The binder, a nanobody, covered a surface of a VRR-NUC domain-containing protein made up of a short strand, neighboring helices and loops, and the C-terminal tail. All structures and binding effects described here were inferred by computation, not observed.

Target sequence: MKETTLEKYLVKEITKLNGLCLKWVAPGTRGVPDRIIIMPEGKTYFVEMKQEKGKLHPLQKYVHRQFENRDHRVYVLWNKEQVNTFIRMVGGTFGD

Starting nanobody, numbered sequentially along the chain: EVQLVESGGGLVQAGGSLRLSCVASGINVRFHDLAWYRQPPGNERDWVATIIDDATRYADSVKGRFTVSRDNAKNTLYLQMNSLEPEDTATYYCWDDYDRIWGQGTLVTVSS

In silico complex, binder last:
Amino acid sequence: MKETTLEKYLVKEITKLNGLCLKWVAPGTRGVPDRIIIMPEGKTYFVEMKQEKGKLHPLQKYVHRQFENRDHRVYVLWNKEQVNTFIRMVGGTFGD
Amino acid sequence: EVQLVESGGGLVQAGGSLRLSCVASGINVRFHDLAWYRQPPGNERDWVATIIDDATRYADSVKGRFTVSRDNAKNTLYLQMNSLEPEDTATYYCWDDYDRIWGQGTLVTVSS
Repeated sequence: MKETTLEKYLVKEITKLNGLCLKWVAPGTRGVPDRIIIMPEGKTYFVEMKQEKGKLHPLQKYVHRQFENRDHRVYVLWNKEQVNTFIRMVGGTFGD
Repeated sequence: EVQLVESGGGLVQAGGSLRLSCVASGINVRFHDLAWYRQPPGNERDWVATIIDDATRYADSVKGRFTVSRDNAKNTLYLQMNSLEPEDTATYYCWDDYDRIWGQGTLVTVSS
């Protein structure tokens, strides 16, 4: 599945959950995650979209580590199965 | 450099238990999706269990018998395997989804 189709699917499903899936930029800082996801009850998620055979650029890994150093995780989604898992997680239906 | 090192495999009688460990270096396991897979002799690698944050999921064939867990202080992923069956015989691998890497594997042999 193409990355743009996968990203569009993510936006659609997050919207169904009454969330916002926003594309963003940080002027002067390259390598920020593709999306900020704002969910009800004050929950925020950072998401990087990748094709299955893609790679995280070293700059992206560096920026992700800066987020982690401040207790903010960046979720990397490589395929539709992972997007579905992420949607279930943020919607409260993931896990056994 | 990111490394995953599995241990705890061995020979065990059917009905027995084993605990596998996957020690990570170069990452903080707290921020990664981690999973166990297994490769039975002569077969493809099969998904066993996944832990994302504090939530877990299991393959139907191991549900109720296996438990995945994580110790963030030790940077270690665990797989507790109970009520082992000969069909559980496989090389067990740890997977880090963020870095897209496998460990070297640890062999589990379950004999009747």

Initially, the binder's CDR1 faced target Asp71 and Arg73, CDR2 reached from Tyr75 to the tail, and CDR3 lay against His64, Val76 and Trp78. Each trial mutated the parent sequence, the best design up to that point.

The first trial, Tyr58→Val in CDR2 with Arg100→Lys in CDR3, left predicted affinity essentially unchanged. Val58 lost the backbone hydrogen bond to target Asp96, while Lys100 stayed against Trp78 without the salt bridge to Glu52. These polar contacts appeared dispensable, but neither mutation was retained.

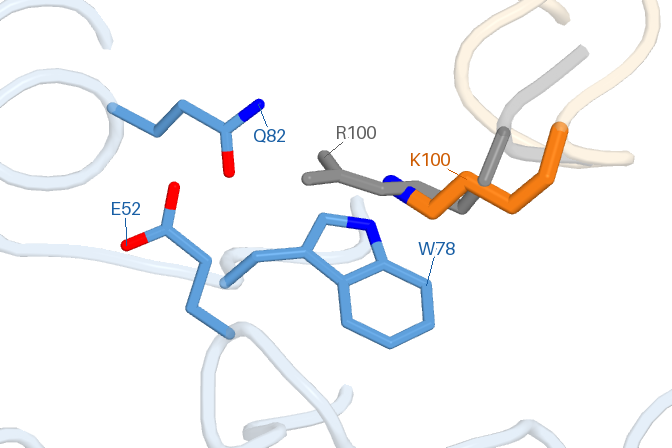
Arg100→Lys near target Glu52 and Trp78, with the old side chain gray, the new one orange and target residues blue. Throughout, dashed lines are the polar contacts of just the one model drawn; the text follows the consensus of the predictions, so the two can differ.

Arg30→Lys in CDR1 with Asp97→Met in CDR3 was predicted to strengthen binding. Lys30 preserved the salt bridge to target Asp71. Met97 kept the backbone hydrogen bond to Trp78 and rested against Gln82 instead of hydrogen-bonding to it. Binder Trp47 and Thr50 also gained contacts with target Glu81 and Thr85. Both mutations entered the parent sequence, their contributions unresolved.

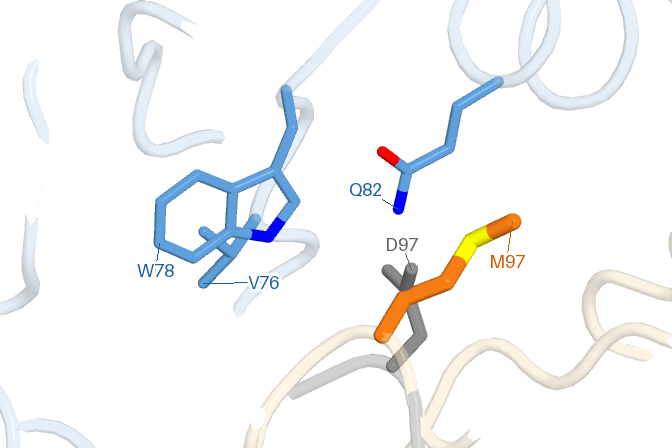
Asp97→Met beside target Val76, Trp78 and Gln82.

Predicted affinity decreased with Arg57→Lys in CDR2. Arginine had formed a salt bridge with target Glu81 and lain along Asn84, Thr85 and Arg88, despite the latter's like charge. Lysine contacted Phe94 instead, and the Trp47 and Thr50 contacts disappeared. Charge alone evidently could not replace the broad guanidinium group.

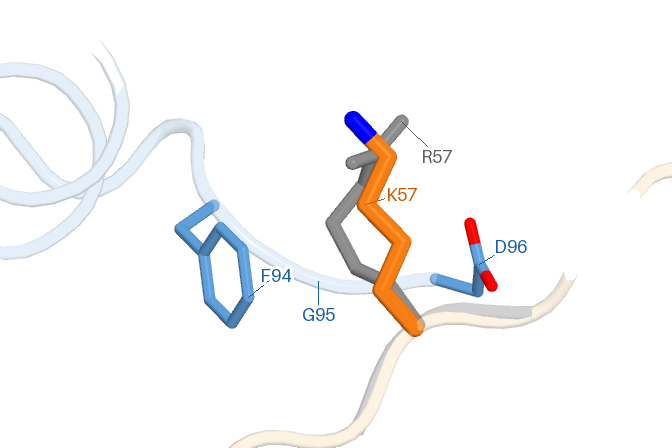
Arg57→Lys near target Phe94, Gly95 and Asp96, with the old binder laid onto the new pose.

The CDR2 pair Asp54→Val and Ala55→Val was disfavored by the calculation. Both valines still touched target Phe94, but position 55 exchanged Arg88 for Thr85, and binder Thr56 lost its backbone hydrogen bond to Arg88. Branched side chains may have fitted this turn poorly.

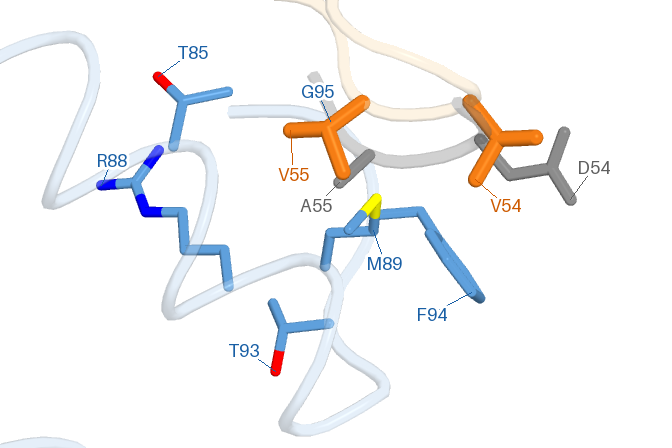
Asp54→Val and Ala55→Val near target Thr85, Arg88, Met89 and Phe94.

Combining Asp33→Val in CDR1 with Thr50→Asn in CDR2 sharply decreased predicted affinity, and no reliable binding arrangement emerged. Asp33 had formed a salt bridge with target Arg73 and a hydrogen bond with Gln82, while Thr50 had touched Thr85. Valine can make neither polar interaction, although Asn50 may also have contributed.

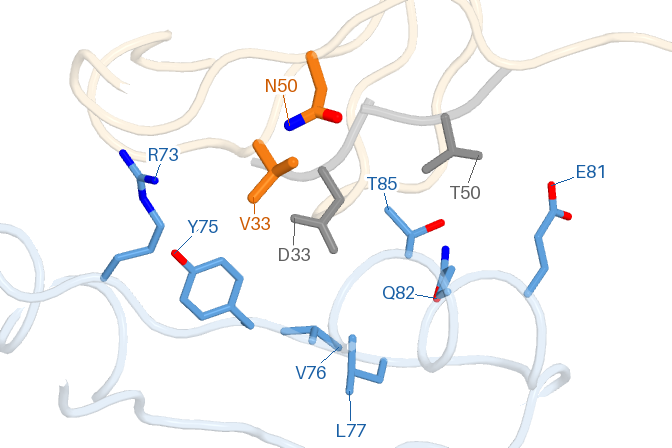
Asp33→Val and Thr50→Asn near target Arg73, Gln82 and Thr85.

Asp53→Asn in CDR2 with Tyr98→Arg in CDR3 was predicted to weaken binding. Asn53 kept a hydrogen bond to target Tyr75 but reduced the Arg73 salt bridge to a hydrogen bond. Arg98 gained a salt bridge with Glu68, yet lost tyrosine's close fit against Leu56 and His64. The new ion pair apparently did not compensate for these losses.

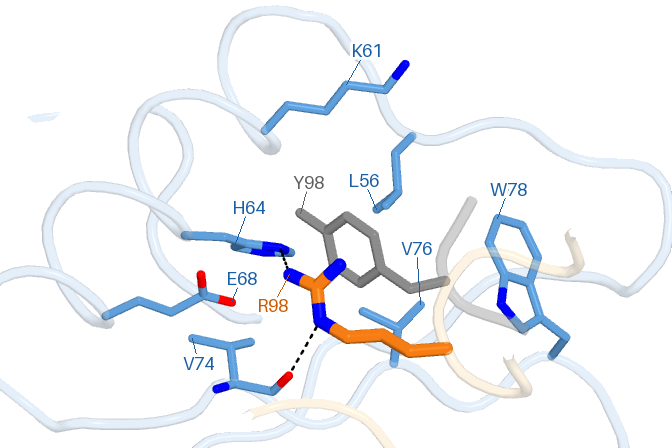
Tyr98→Arg among target Leu56, His64, Glu68 and Val76.

The calculation strongly disfavored Arg57→Trp with Tyr98→Met and could not place the binder with confidence. The pair removed both the charge that had engaged target Glu81 and the phenolic ring that had hydrogen-bonded to His64. Either loss could have been responsible.

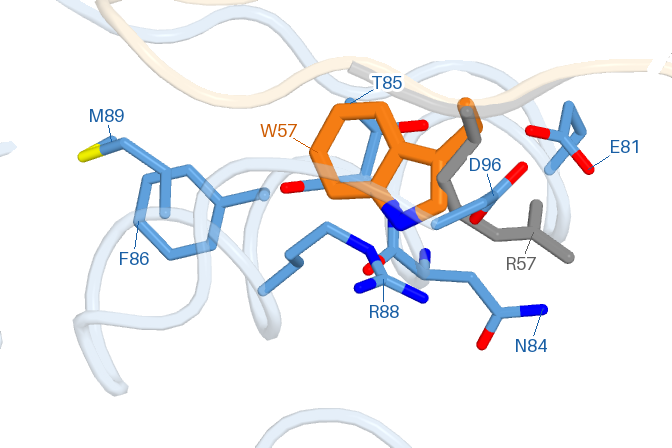
Arg57→Trp near target Glu81, Thr85 and Arg88, with the variant laid onto the earlier pose.

Arg100→Ile alone was predicted to diminish binding greatly, leaving the pose uncertain. Arginine had lain against target Trp78 and hydrogen-bonded to the Glu52 backbone. Given the earlier tolerance of lysine, this site probably suited a long, flexible cation better than a branched hydrocarbon.

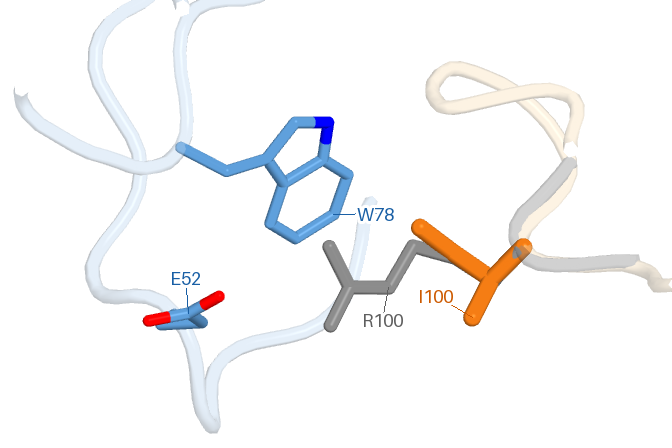
Arg100→Ile near target Glu52 and Trp78, with the variant laid onto the earlier pose.

With Asp54→Trp, predicted affinity decreased. The indole contacted target Met89 and Gly92 in place of Phe94, and binder Ala55 and Thr56 lost their Phe94 contacts, including backbone hydrogen bonding. The bulky ring probably displaced the tail from CDR2.

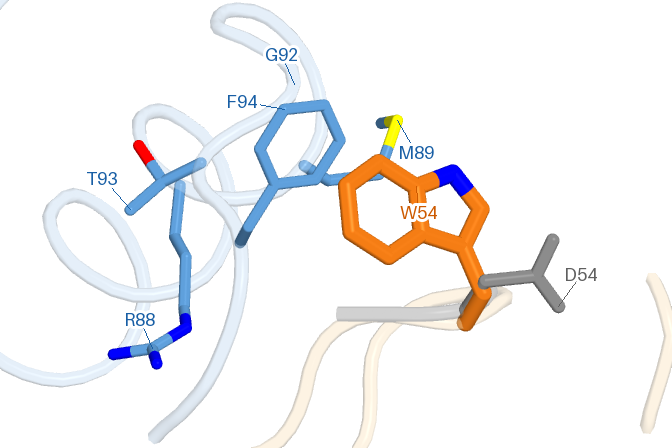
Asp54→Trp near target Met89, Gly92 and Phe94.

His32→Tyr in CDR1 with Met97→Trp made little difference to predicted binding. Histidine had only grazed target Arg73, whereas tyrosine hydrogen-bonded to Glu68, and Trp97 spread across Glu52, Trp78, Asn79 and Gln82. Loss of the salt bridge from binder Lys30 to Asp71 may have offset these gains, and the parent sequence was kept.

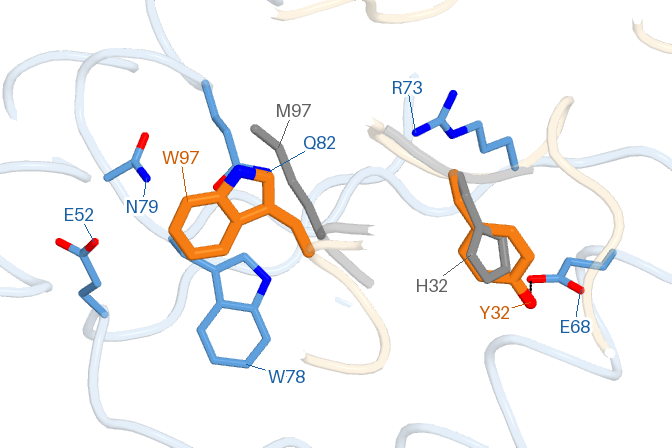
His32→Tyr and Met97→Trp near target Glu68, Arg73, Trp78 and Gln82.

Asp33→Asn was neither favored nor disfavored by the calculation. In place of the Arg73 salt bridge and Gln82 hydrogen bond, the amide hydrogen-bonded to target Arg73 and the Val76 backbone. Polarity thus seemed sufficient without a charge, although Asp33 remained in the parent sequence.

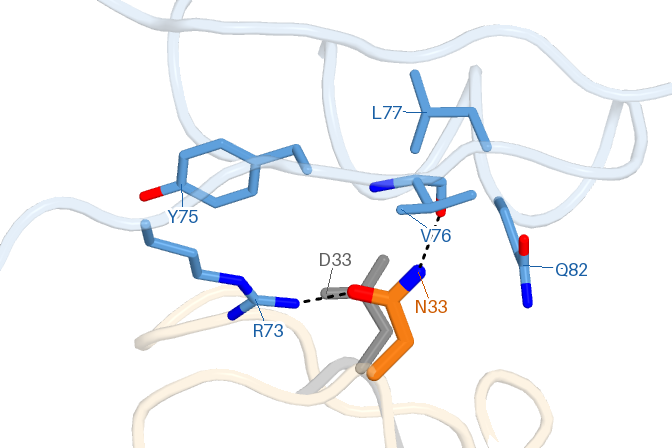
Asp33→Asn beside target Arg73, Val76 and Gln82.

Arg57→Glu with Met97→Leu was predicted to diminish binding. Glu57 turned the like-charge encounter with target Arg88 into a salt bridge but gave up Glu81, while Leu97 kept the backbone bond to Trp78 and lost Gln82. As with Lys57, the binder's Trp47 and Thr50 contacts vanished, suggesting a shift that charge matching did not repay.

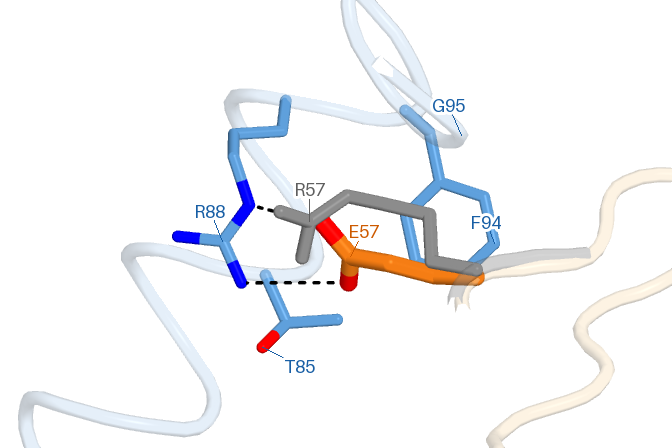
Arg57→Glu near target Arg88 and Phe94, with the old binder laid onto the new pose.

Ala55→Ser with Met97→Glu decreased predicted affinity. Alanine had nestled against target Arg88, Met89 and Phe94, but serine touched only Phe94. Glu97 hydrogen-bonded to Gln82 while losing the backbone bond to Trp78. Weaker nonpolar contact or poorer CDR3 anchoring could explain the result.

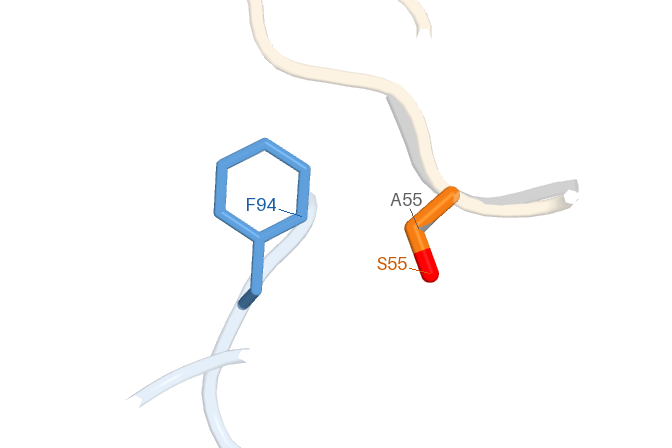
Ala55→Ser beside target Phe94, with the old binder laid onto the new pose.

Lys30→Tyr with Arg100→Phe was predicted to weaken binding severely and yielded no dependable model of the complex. Tyrosine could not reproduce the salt bridge to target Asp71, nor phenylalanine the hydrogen bond to the Glu52 backbone. The outcome resembled that of Ile100, though Tyr30 may have shared responsibility.

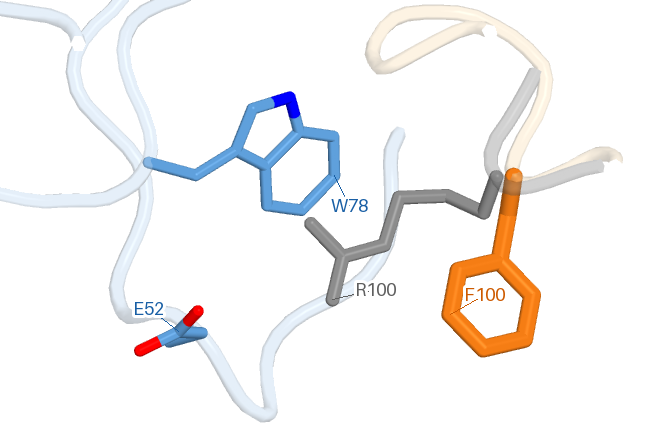
Arg100→Phe near target Glu52 and Trp78, with the variant laid onto the earlier pose.

Met97→Ser was predicted to boost binding. Serine kept the backbone bond to target Trp78 and hydrogen-bonded to Gln82, which methionine had merely touched. Binder Asp33 released Gln82, and Tyr98 gained contact with Lys61. A small, neutral hydrogen-bonding group appeared to suit this site, and Ser97 joined the parent sequence.

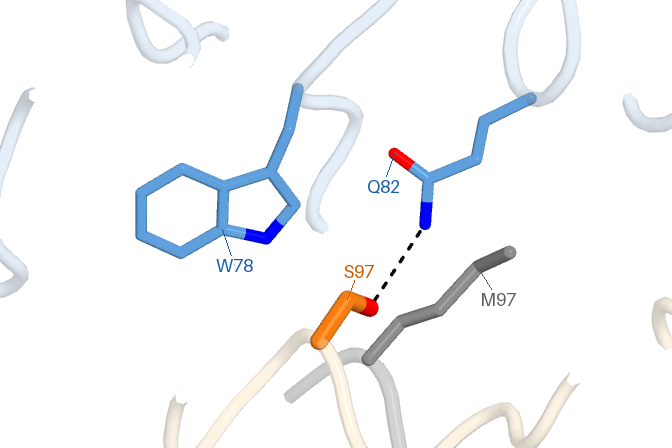
Met97→Ser beside target Trp78 and Gln82.

Predicted affinity decreased steeply with Ile52→Phe and Ala55→Ile in CDR2. Phe52 exchanged target Gln82 for Leu77 and Met89, while Ile55 traded Phe94 for Thr85. Binder Trp47, Thr50 and Asp54 all lost contacts, suggesting that the added bulk pushed the loop out of position.

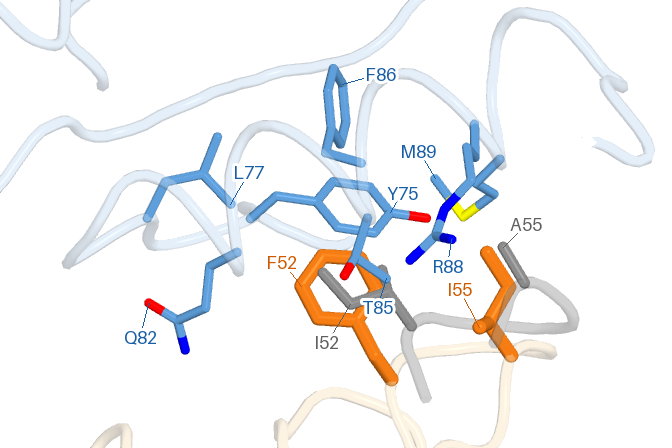
Ile52→Phe and Ala55→Ile among target Tyr75, Thr85, Met89 and Phe94.

Asp54→Thr with Ser97→Met was strongly disfavored by the calculation. Met97 lost the hydrogen bonds to target Trp78 and Gln82. Thr54 still touched Phe94, but binder Ala55 no longer did, and Thr56 lost its bond to Arg88. Reversing the serine gain probably explained part of the decline, with the branched threonine possibly adding to it.

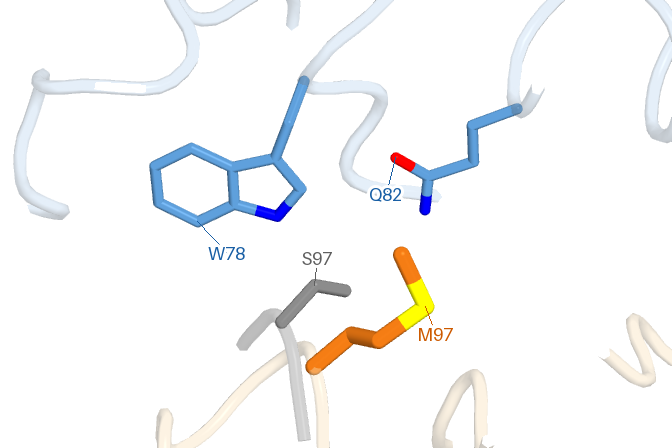
Ser97→Met beside target Trp78 and Gln82.

Ile51→Ser in CDR2 with Ser97→Asn increased predicted affinity. Ile51 had only brushed target Thr85, and serine made no persistent contact. Asn97 kept the bonds to Trp78 and Gln82 and added one to the Val76 backbone, while binder Thr50 and Ile52 shifted toward Phe94 and Met89, respectively. The extra hydrogen bond was a plausible cause, but Ser51 may have helped indirectly. Both mutations were kept.

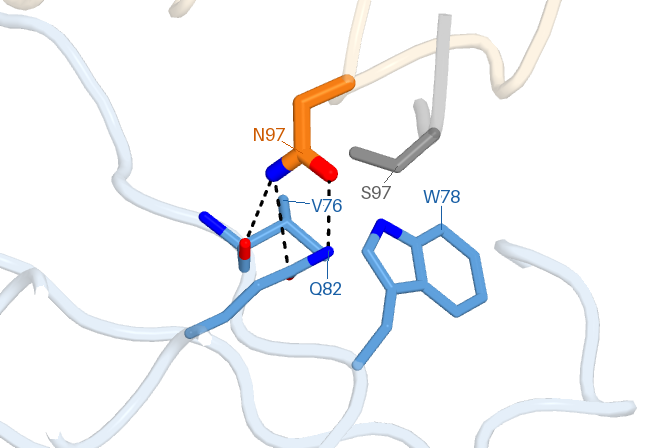
Ser97→Asn beside target Val76, Trp78 and Gln82.

The best design overall carried Arg30→Lys, Ile51→Ser and Asp97→Asn. Its interface was modelled with confidence, and its predicted binding was far stronger than that of the starting nanobody.

Final sequence: EVQLVESGGGLVQAGGSLRLSCVASGINVKFHDLAWYRQPPGNERDWVATSIDDATRYADSVKGRFTVSRDNAKNTLYLQMNSLEPEDTATYYCWDNYDRIWGQGTLVTVSS

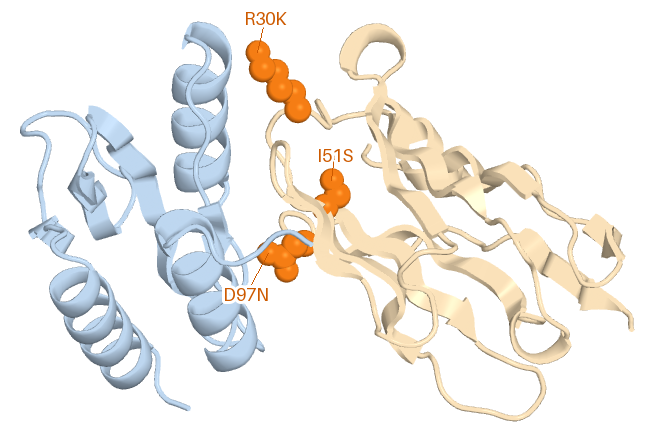
The final complex, with the target pale blue, the binder pale orange and side chains that differ from the start as orange spheres.

For this target, the predictions favored a small, neutral polar residue at binder position 97, hydrogen-bonded to target Trp78 and Gln82 and, with asparagine, the Val76 backbone. They supported keeping Tyr98 against Leu56, His64 and Val76, and a long cation at position 100 beside Trp78. Around target Asp71 and Arg73, the preferred designs had a cation at 30, phenylalanine at 31, aspartate or asparagine at 33, and aspartate at 53. Near Met89 and the Phe94 tail, they retained Ile52, Asp54, Ala55 and Arg57. The calculations argued against added bulk or branching in this CDR2 turn, replacement of Arg57, and hydrophobic residues at 100 and possibly 33, although several of these changes were tested only in pairs.